Side-chain swaps in a nanobody against an Amanita muscaria DRBM domain-containing protein

The nanobody covered a surface of the Amanita muscaria DRBM domain-containing protein formed by the ends of two helices, a stretch of strand and the adjoining loops. All structures and effects on binding described here were computed, and none was measured.

Target sequence: MSGPNSPSQELHNYVGRLRLGDLKWEDVDKRIENNRHLWTSIVEINGTTYGKGQGPTKTEARDNAAQQALKALDTL

Starting nanobody: QVQLQESGGGLVQPGGSLRLSCAASGDISRFDIMGWYRQSPGKQRELVATIGNNGNTNHVYSVKGRFTISRENAKNAWYLQMNSLKPEDTGVYYCHAFSISSGNSWGQGTQVTVSS

Structure prediction before any mutation:
Amino acid sequence: MSGPNSPSQELHNYVGRLRLGDLKWEDVDKRIENNRHLWTSIVEINGTTYGKGQGPTKTEARDNAAQQALKALDTL
Amino acid sequence: QVQLQESGGGLVQPGGSLRLSCAASGDISRFDIMGWYRQSPGKQRELVATIGNNGNTNHVYSVKGRFTISRENAKNAWYLQMNSLKPEDTGVYYCHAFSISSGNSWGQGTQVTVSS
Repeated sequence: MSGPNSPSQELHNYVGRLRLGDLKWEDVDKRIENNRHLWTSIVEINGTTYGKGQGPTKTEARDNAAQQALKALDTL
Repeated sequence: QVQLQESGGGLVQPGGSLRLSCAASGDISRFDIMGWYRQSPGKQRELVATIGNNGNTNHVYSVKGRFTISRENAKNAWYLQMNSLKPEDTGVYYCHAFSISSGNSWGQGTQVTVSS
């Protein structure tokens, strides 16, 4: 059952509600020290970068990118 | 810190037009996103339009076909052409810029009043 929306879900809903355009993600996985992973995610709306985030998982990187995008759109 | 200054607001009758300008104190090619927001009395500030550093624009559906955002990098400025104005467009309009590396910048706002 759903809880509070993640930043990624909030961004998706905001973009859809305002019909801002195509929301696209780029995700890159990079191994770092001690076989850990660093994910980097970039979120774009109509080809313009609105956020970039990093984290140990793709979900966390996307949520961090989405949080930056929400700040850029003045929703946080 | 880049400073933003709006101009071009005023009082206009329904159906009229206004052109808002945002002048930046520095090079706007460093911004990833430039935009316009508005705040009507009793409401939260809301997005109106954005233009990215690649020239792509986004307009909220309530202003599509009536408002057009544009920019002039050589003048460190961006604009909002507002046509077919309606009373519901009344509010304080803010220019806004965003850089992934340095965050948000805001102007102080300019009043737009659409009234008979």

Residues were numbered sequentially along each chain, without an antibody numbering scheme. In the starting model, the binder's CDR2 hydrogen bonded to the target from Asn46 to Tyr50, CDR1 touched Tyr50, and CDR3 reached Thr49 and the helix bearing Gln68, Lys71 and Ala72. Framework residues met the target at Leu18 to Leu20 and at Ala72 to Asp74. Each variant was compared with the parent, meaning the best design up to that point.

Phe98Tyr, in CDR3, was predicted to stabilize the complex. Phenylalanine had rested against the target's Gln68 and Ala72, whereas tyrosine retained only Ala72. The swap kept the aromatic ring and added a hydroxyl, but no new hydrogen bond appeared, so the contacts did not explain the gain. This variant became the parent.

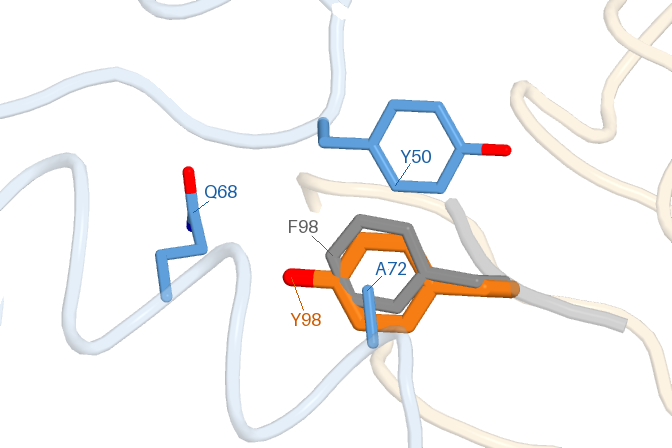
Phe98Tyr beside target Tyr50, Gln68 and Ala72, with the old side chain gray, the new one orange and the target's residues blue. The close-ups each come from a single predicted structure, whose polar contacts are dashed; a bond that most other predictions lack is treated as absent in the text.

With Tyr98Arg, the modelled interface deteriorated sharply, and the binder could no longer be placed reliably. The tyrosine had lain against the methyl group of target Ala72. A charged side chain probably suited that nonpolar contact poorly, and the nearby target Lys71 may have repelled it. Tyr98 was retained.

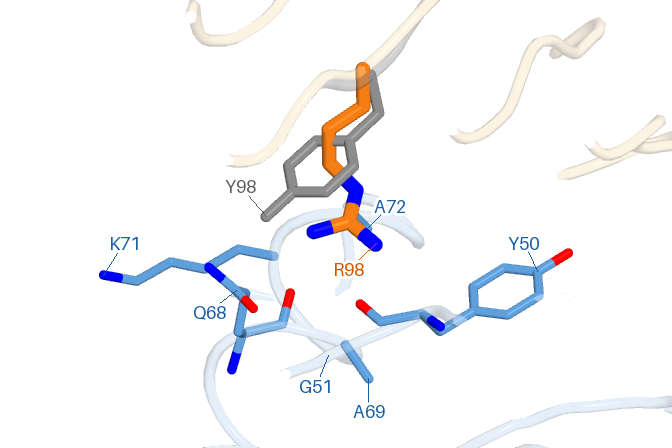
Tyr98Arg laid onto the parent's pose, near target Gln68, Lys71 and Ala72.

Ile33Gly in CDR1, combined with Asn56Pro in CDR2, was expected to reduce affinity greatly, and no dependable binding arrangement emerged. Glycine removed the side chain that had touched target Tyr50. Proline removed the amide that had bonded to the backbone of target Asn46, and would also restrict the loop's shape. Either swap could have been responsible, and both were discarded.

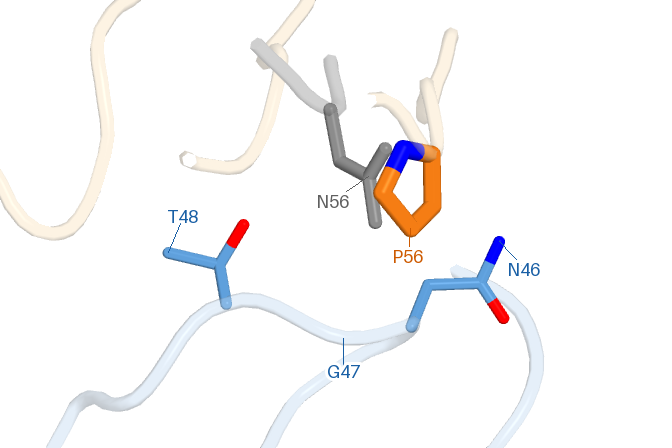
Asn56Pro beside target Asn46, Gly47 and Thr48.

Thr50Lys, in CDR2, was predicted to destabilize the complex severely, leaving the binder's position uncertain. The binder's threonine had formed a hydrogen bond with the target's Tyr50. A long, charged lysine probably could not be accommodated so close to that ring, and the swap was dropped.

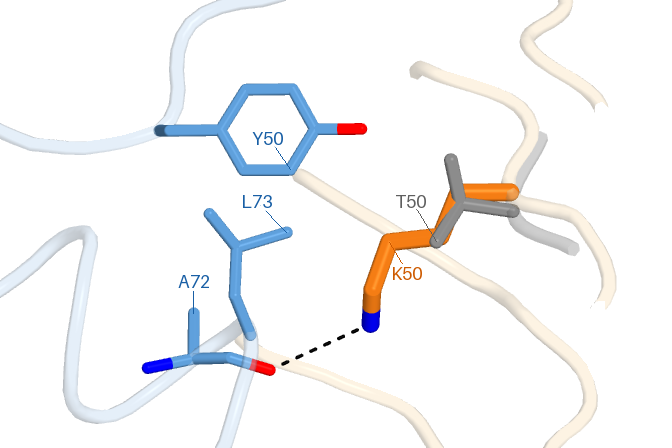
Thr50Lys near target Tyr50, Ala72 and Leu73.

The modelled interface improved with Thr50Ala. Alanine gave up the hydrogen bond and only grazed target Tyr50, while the binder's Asn58 gained contact with target Leu20 and lost a bond to Asn46. Together with the lysine result, this suggested that a small side chain mattered more here than a polar one, perhaps because it let neighboring residues settle against the target. Ala50 was carried forward.

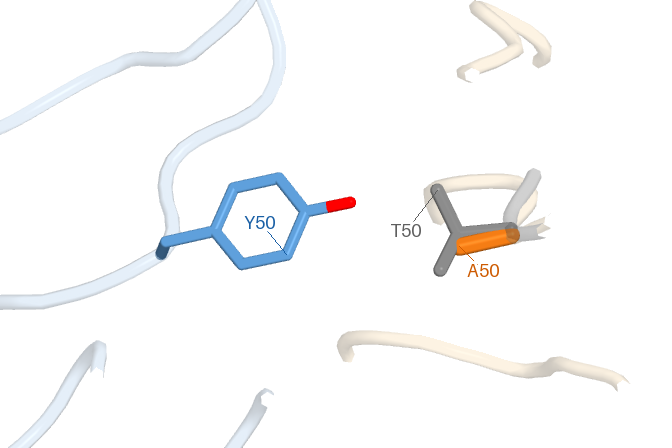
Thr50Ala next to target Tyr50.

Two CDR3 swaps made together, Ile100Phe and Asn104His, were expected to enhance affinity. In the parent, Ile100 touched only target Gln68, whereas the broader phenylalanine also covered Thr49 and Tyr50, spanning strand and helix. Histidine preserved the asparagine's hydrogen bond to the backbone of target Lys71 and added contact with Ala72 and Asp74.

CDR2 also gained hydrogen bonds, from the backbone of Thr57 to target Asn46 and from Asn58 to the backbones of target Leu20 and Ile45. Both rings plausibly helped by covering more surface, although their contributions could not be separated. The double variant became the parent.

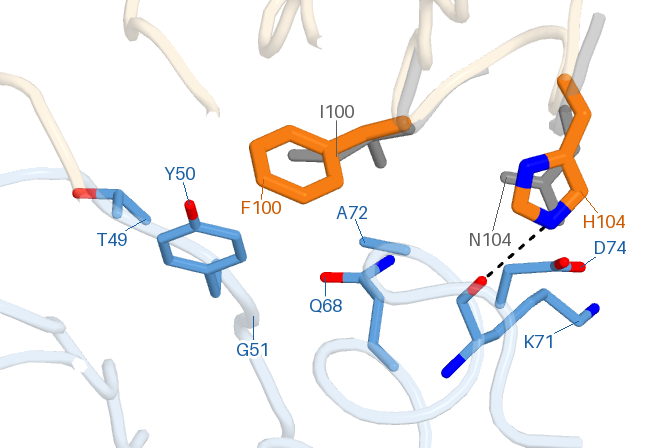
Ile100Phe and Asn104His with target Thr49, Tyr50, Gln68, Lys71, Ala72 and Asp74.

Pairing Ile33Ser with Phe100Ser caused a large deterioration of the modelled interface, with no trustworthy placement of the binder. Both original side chains had lain against target Tyr50, and Phe100 had also covered Thr49 and Gln68. Small, polar serines presumably left this patch without enough nonpolar cover. Neither was kept.

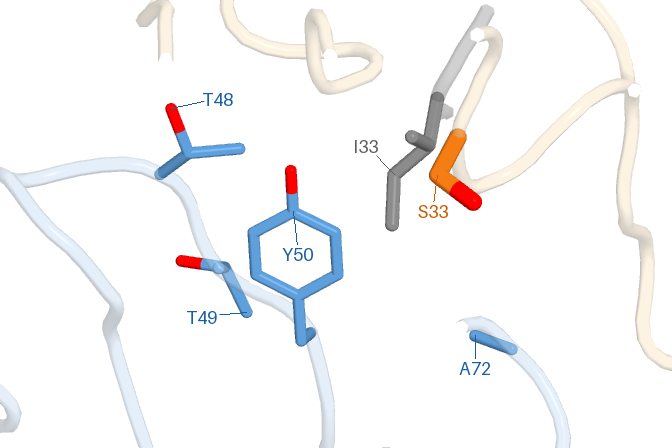
Ile33Ser near target Thr48, Thr49, Tyr50 and Ala72.

Ile33Val left the predicted affinity essentially unchanged. Valine, one carbon smaller but similarly branched and hydrophobic, maintained the contact with target Tyr50. The extra carbon of isoleucine therefore seemed dispensable, but the swap offered no advantage and Ile33 stayed.

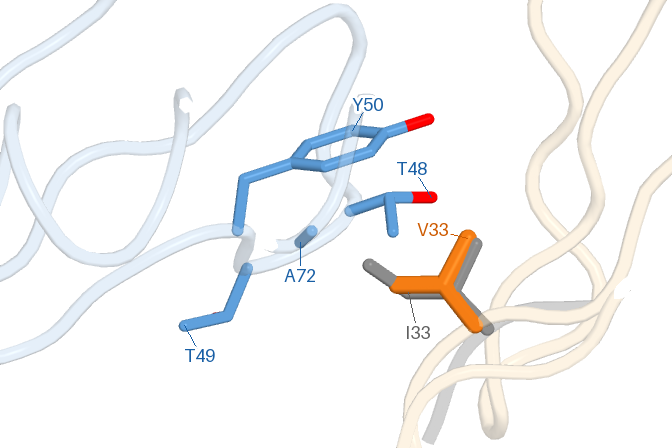
Ile33Val near target Thr48, Thr49, Tyr50 and Ala72.

Asn58Tyr, in CDR2, was predicted to destabilize the complex greatly, and no reliable structure of the pair was obtained. The asparagine had hydrogen bonded to target Tyr50 and to the backbones of Leu20 and Ile45, while also nestling against Leu20 and Tyr50. A rigid, bulky ring was probably unable to fit this site or reproduce the amide's bonds. The parent was retained.

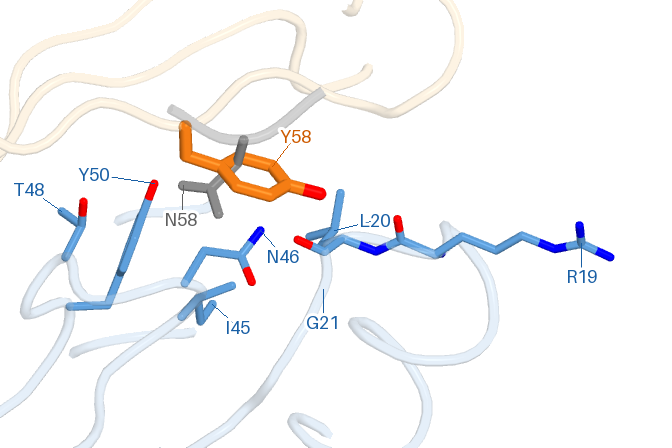
Asn58Tyr among target Leu20, Ile45, Asn46, Thr48 and Tyr50.

Asn58Arg was expected to reduce affinity. Arginine kept the hydrogen bonds to target Ile45 and Tyr50 and reached Thr48, but lost the bond to the Leu20 backbone. Elsewhere, the backbone of binder Asn56 lost its bond to target Thr48, and binder Tyr98 lost contact with Lys71. The flexible side chain apparently fitted at some cost to the surrounding interface, and Asn58 was kept.

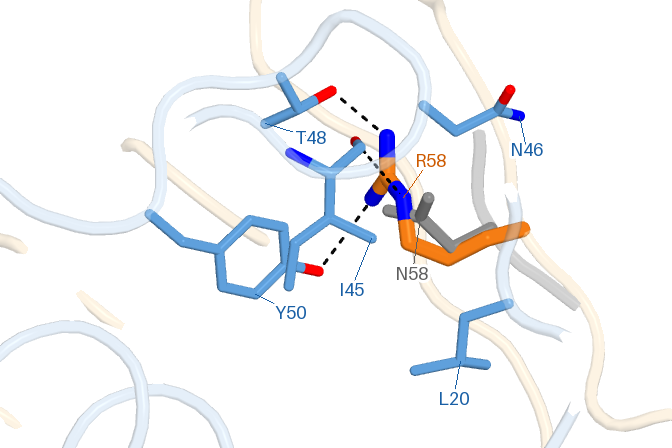
Asn58Arg among target Leu20, Ile45, Asn46, Thr48 and Tyr50.

Tyr98Val made little difference to the modelled interface. In this parent the tyrosine touched both target Lys71 and Ala72, and valine held only Ala72. Binder His104 lost its bond to Lys71 and its contact with Asp74, while framework Tyr37 gained a bond to the Ala72 backbone. A smaller hydrophobic side chain thus appeared sufficient at position 98, though Tyr98 remained in the parent.

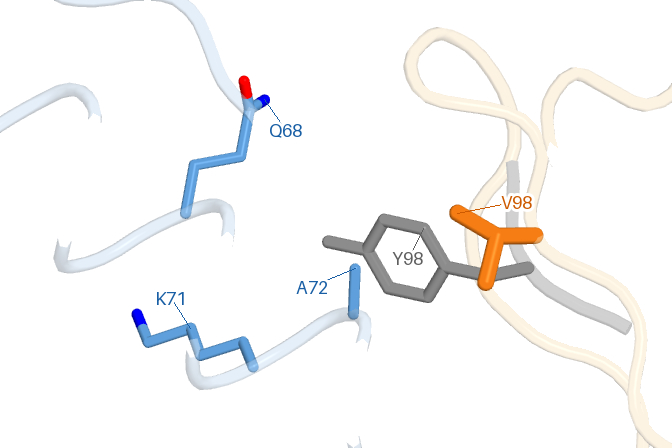
Tyr98Val beside target Gln68, Lys71 and Ala72.

Introducing Ile33Leu and Phe100Tyr together was predicted to destabilize the complex. Leucine still touched target Tyr50 and also reached Ala72. Tyrosine stayed against Tyr50 and Gln68, but exchanged close packing with Thr49 for a hydrogen bond to its backbone. In CDR2, Asn58 gained a bond to target Thr48 and Thr57 lost its bond to Asn46. These mixed changes did not clearly explain the decline or assign it to either swap, and both were set aside.

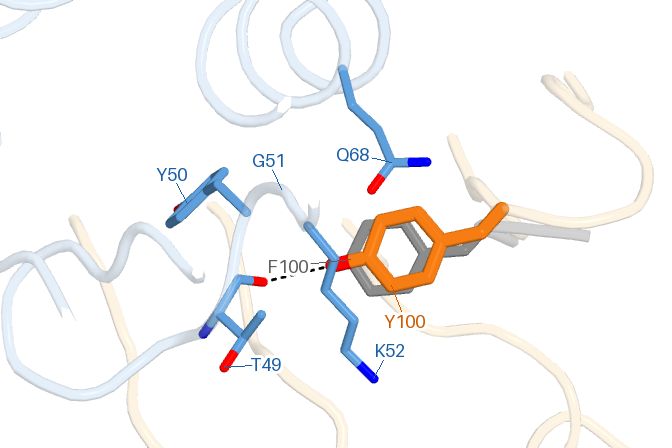
Phe100Tyr near target Thr49, Tyr50, Gly51 and Gln68.

The modelled interface deteriorated when Asn58Leu was combined with Phe100Ser. Leucine sat against target Leu20, Ile45 and Tyr50 but could form none of the asparagine's side-chain hydrogen bonds. Serine only brushed Gln68, leaving behind Thr49 and Tyr50. Binder Asn56 lost contacts with target Gly47 and Thr48, and Tyr98 with Lys71, although Asn54 gained a bond to Thr48.

Neither swap was adopted, and their effects could not be separated. Since Ser100 allowed a defined complex here, the larger predicted loss with Ile33Ser and Phe100Ser may have owed something to position 33.

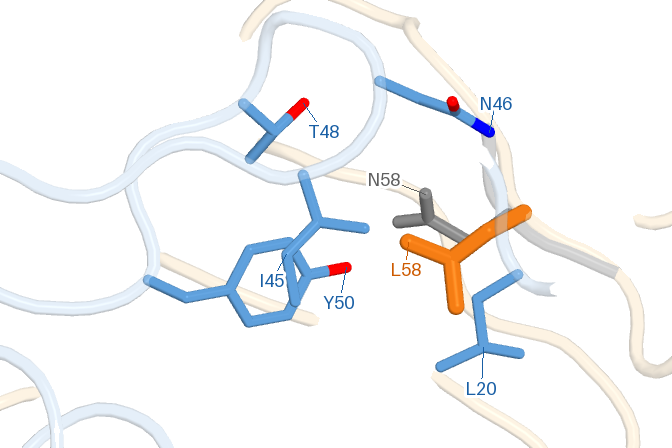
Asn58Leu among target Leu20, Ile45, Asn46, Thr48 and Tyr50.

Tyr98Ser together with Phe100Lys was expected to reduce affinity sharply, and the binder had no well-defined position. The swaps removed both rings that had covered target Thr49, Tyr50, Gln68, Lys71 and Ala72. A small polar group and a charged one were probably poor substitutes for that packing, though either might have dominated the loss. The parent was unchanged.

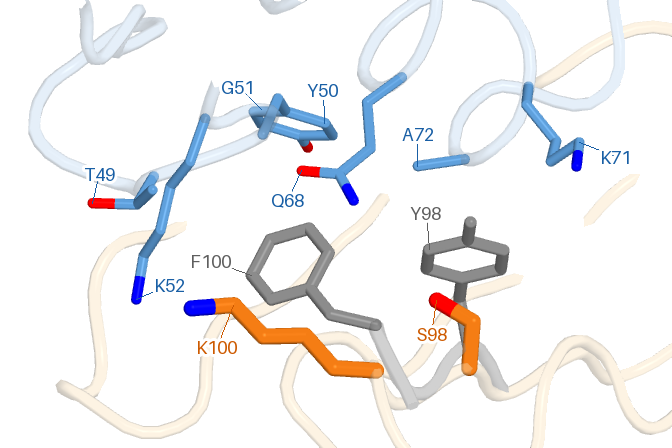
Tyr98Ser and Phe100Lys laid onto the parent's pose, near target Thr49, Tyr50, Gln68, Lys71 and Ala72.

Asn54Lys, in CDR2, had no appreciable effect on the predicted stability of the complex. The asparagine had bonded to the backbone of target Gly47, whereas lysine made no persistent contact, and binder Asn56 also lost its bond to Gly47. These bonds seemed to contribute little, perhaps because water could replace them at the edge of the interface. Asn54 was left in place.

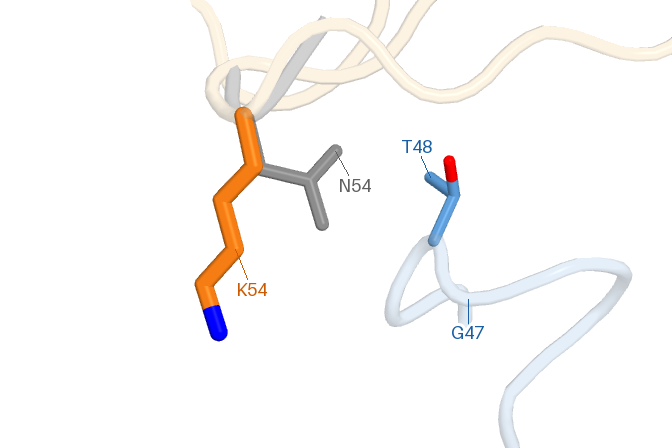
Asn54Lys beside target Gly47 and Thr48.

Gly52Thr, also in CDR2, was predicted to destabilize the complex markedly. Glycine had scarcely reached target Thr48, and threonine made firmer contact with it. However, binder Asn54 lost its bond to target Gly47, and Asn56 lost both its bond to the Asn46 backbone and its packing against Gly47. The branched side chain may have pushed the loop away from the target or altered a shape that glycine permitted. Gly52 was retained.

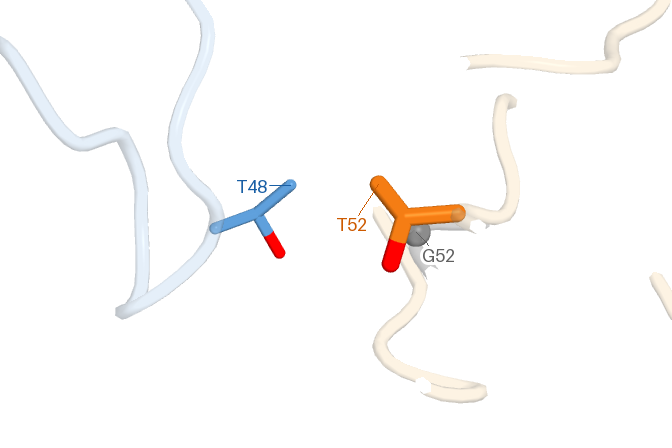
Gly52Thr next to target Thr48.

With Tyr98Glu, expected affinity fell steeply and no credible arrangement of the complex was found. The tyrosine had rested against target Lys71 and Ala72, and the chance of a salt bridge to that lysine evidently did not make up for its removal. Since arginine had fared similarly, the likely problem was burying a charge of either sign beside Ala72. The swap was discarded.

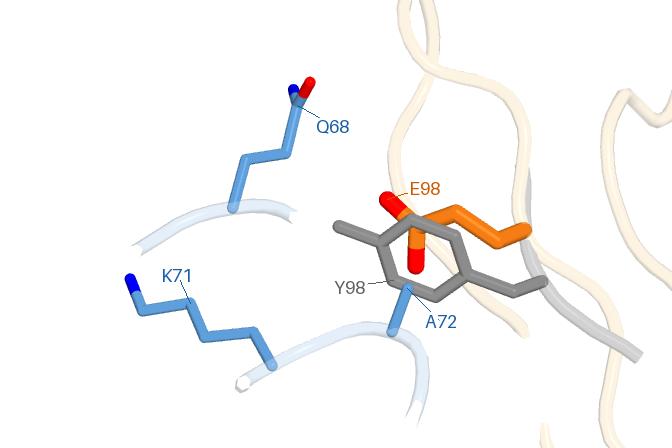
Tyr98Glu beside target Gln68, Lys71 and Ala72.

Tyr98Phe, which restored the starting residue, left the modelled interface about level with the parent's. Phenylalanine touched target Lys71 and Ala72 just as tyrosine did. The earlier predicted advantage of the hydroxyl therefore did not persist in this background, and Tyr98 was kept without a clear preference.

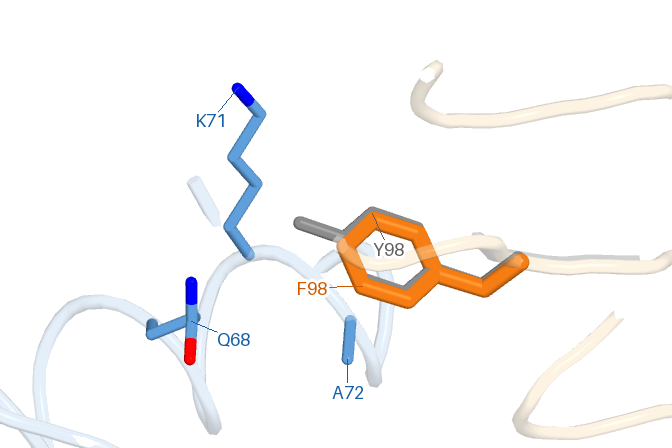
Tyr98Phe beside target Gln68, Lys71 and Ala72.

The best design overall carried Thr50Ala, Phe98Tyr, Ile100Phe and Asn104His. Its interface was modelled with confidence, and its predicted binding was far better than that of the starting nanobody.

Final nanobody: QVQLQESGGGLVQPGGSLRLSCAASGDISRFDIMGWYRQSPGKQRELVAAIGNNGNTNHVYSVKGRFTISRENAKNAWYLQMNSLKPEDTGVYYCHAYSFSSGHSWGQGTQVTVSS

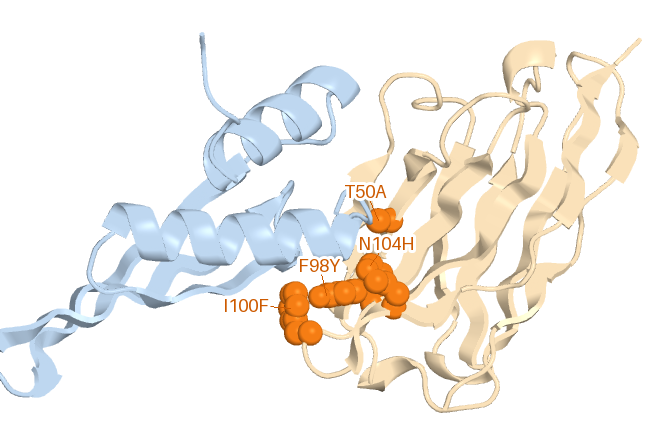
The whole final complex, with the target pale blue, the binder pale orange and the side chains that differ from the start shown as orange spheres.

The predictions favored a binder that surrounded target Tyr50 and covered the helix at Gln68, Lys71 and Ala72. On the binder, this meant isoleucine or valine at position 33, and an uncharged, largely hydrophobic residue at 98, where tyrosine, phenylalanine and valine all served. Phenylalanine at 100 and histidine at 104 were favored as a pair. In CDR2, the models preferred alanine at 50, glycine at 52 and asparagine at 58, whose compact amide linked target Leu20, Ile45 and Tyr50. Position 54 tolerated the loss of its contact.

The binder's framework completed the modelled interface, although none of these residues was varied. Tyr37, Trp106 and the salt-bridging Arg45 met target Asp74, while Leu47, Val60, Tyr61 and Lys64 met Leu18 to Leu20. The predictions argued against charge at binder position 98, lysine at 50, and larger side chains at 52 or 58. They also disfavored every combination that replaced the hydrophobic residues at 33 or 100 with glycine, serine or lysine.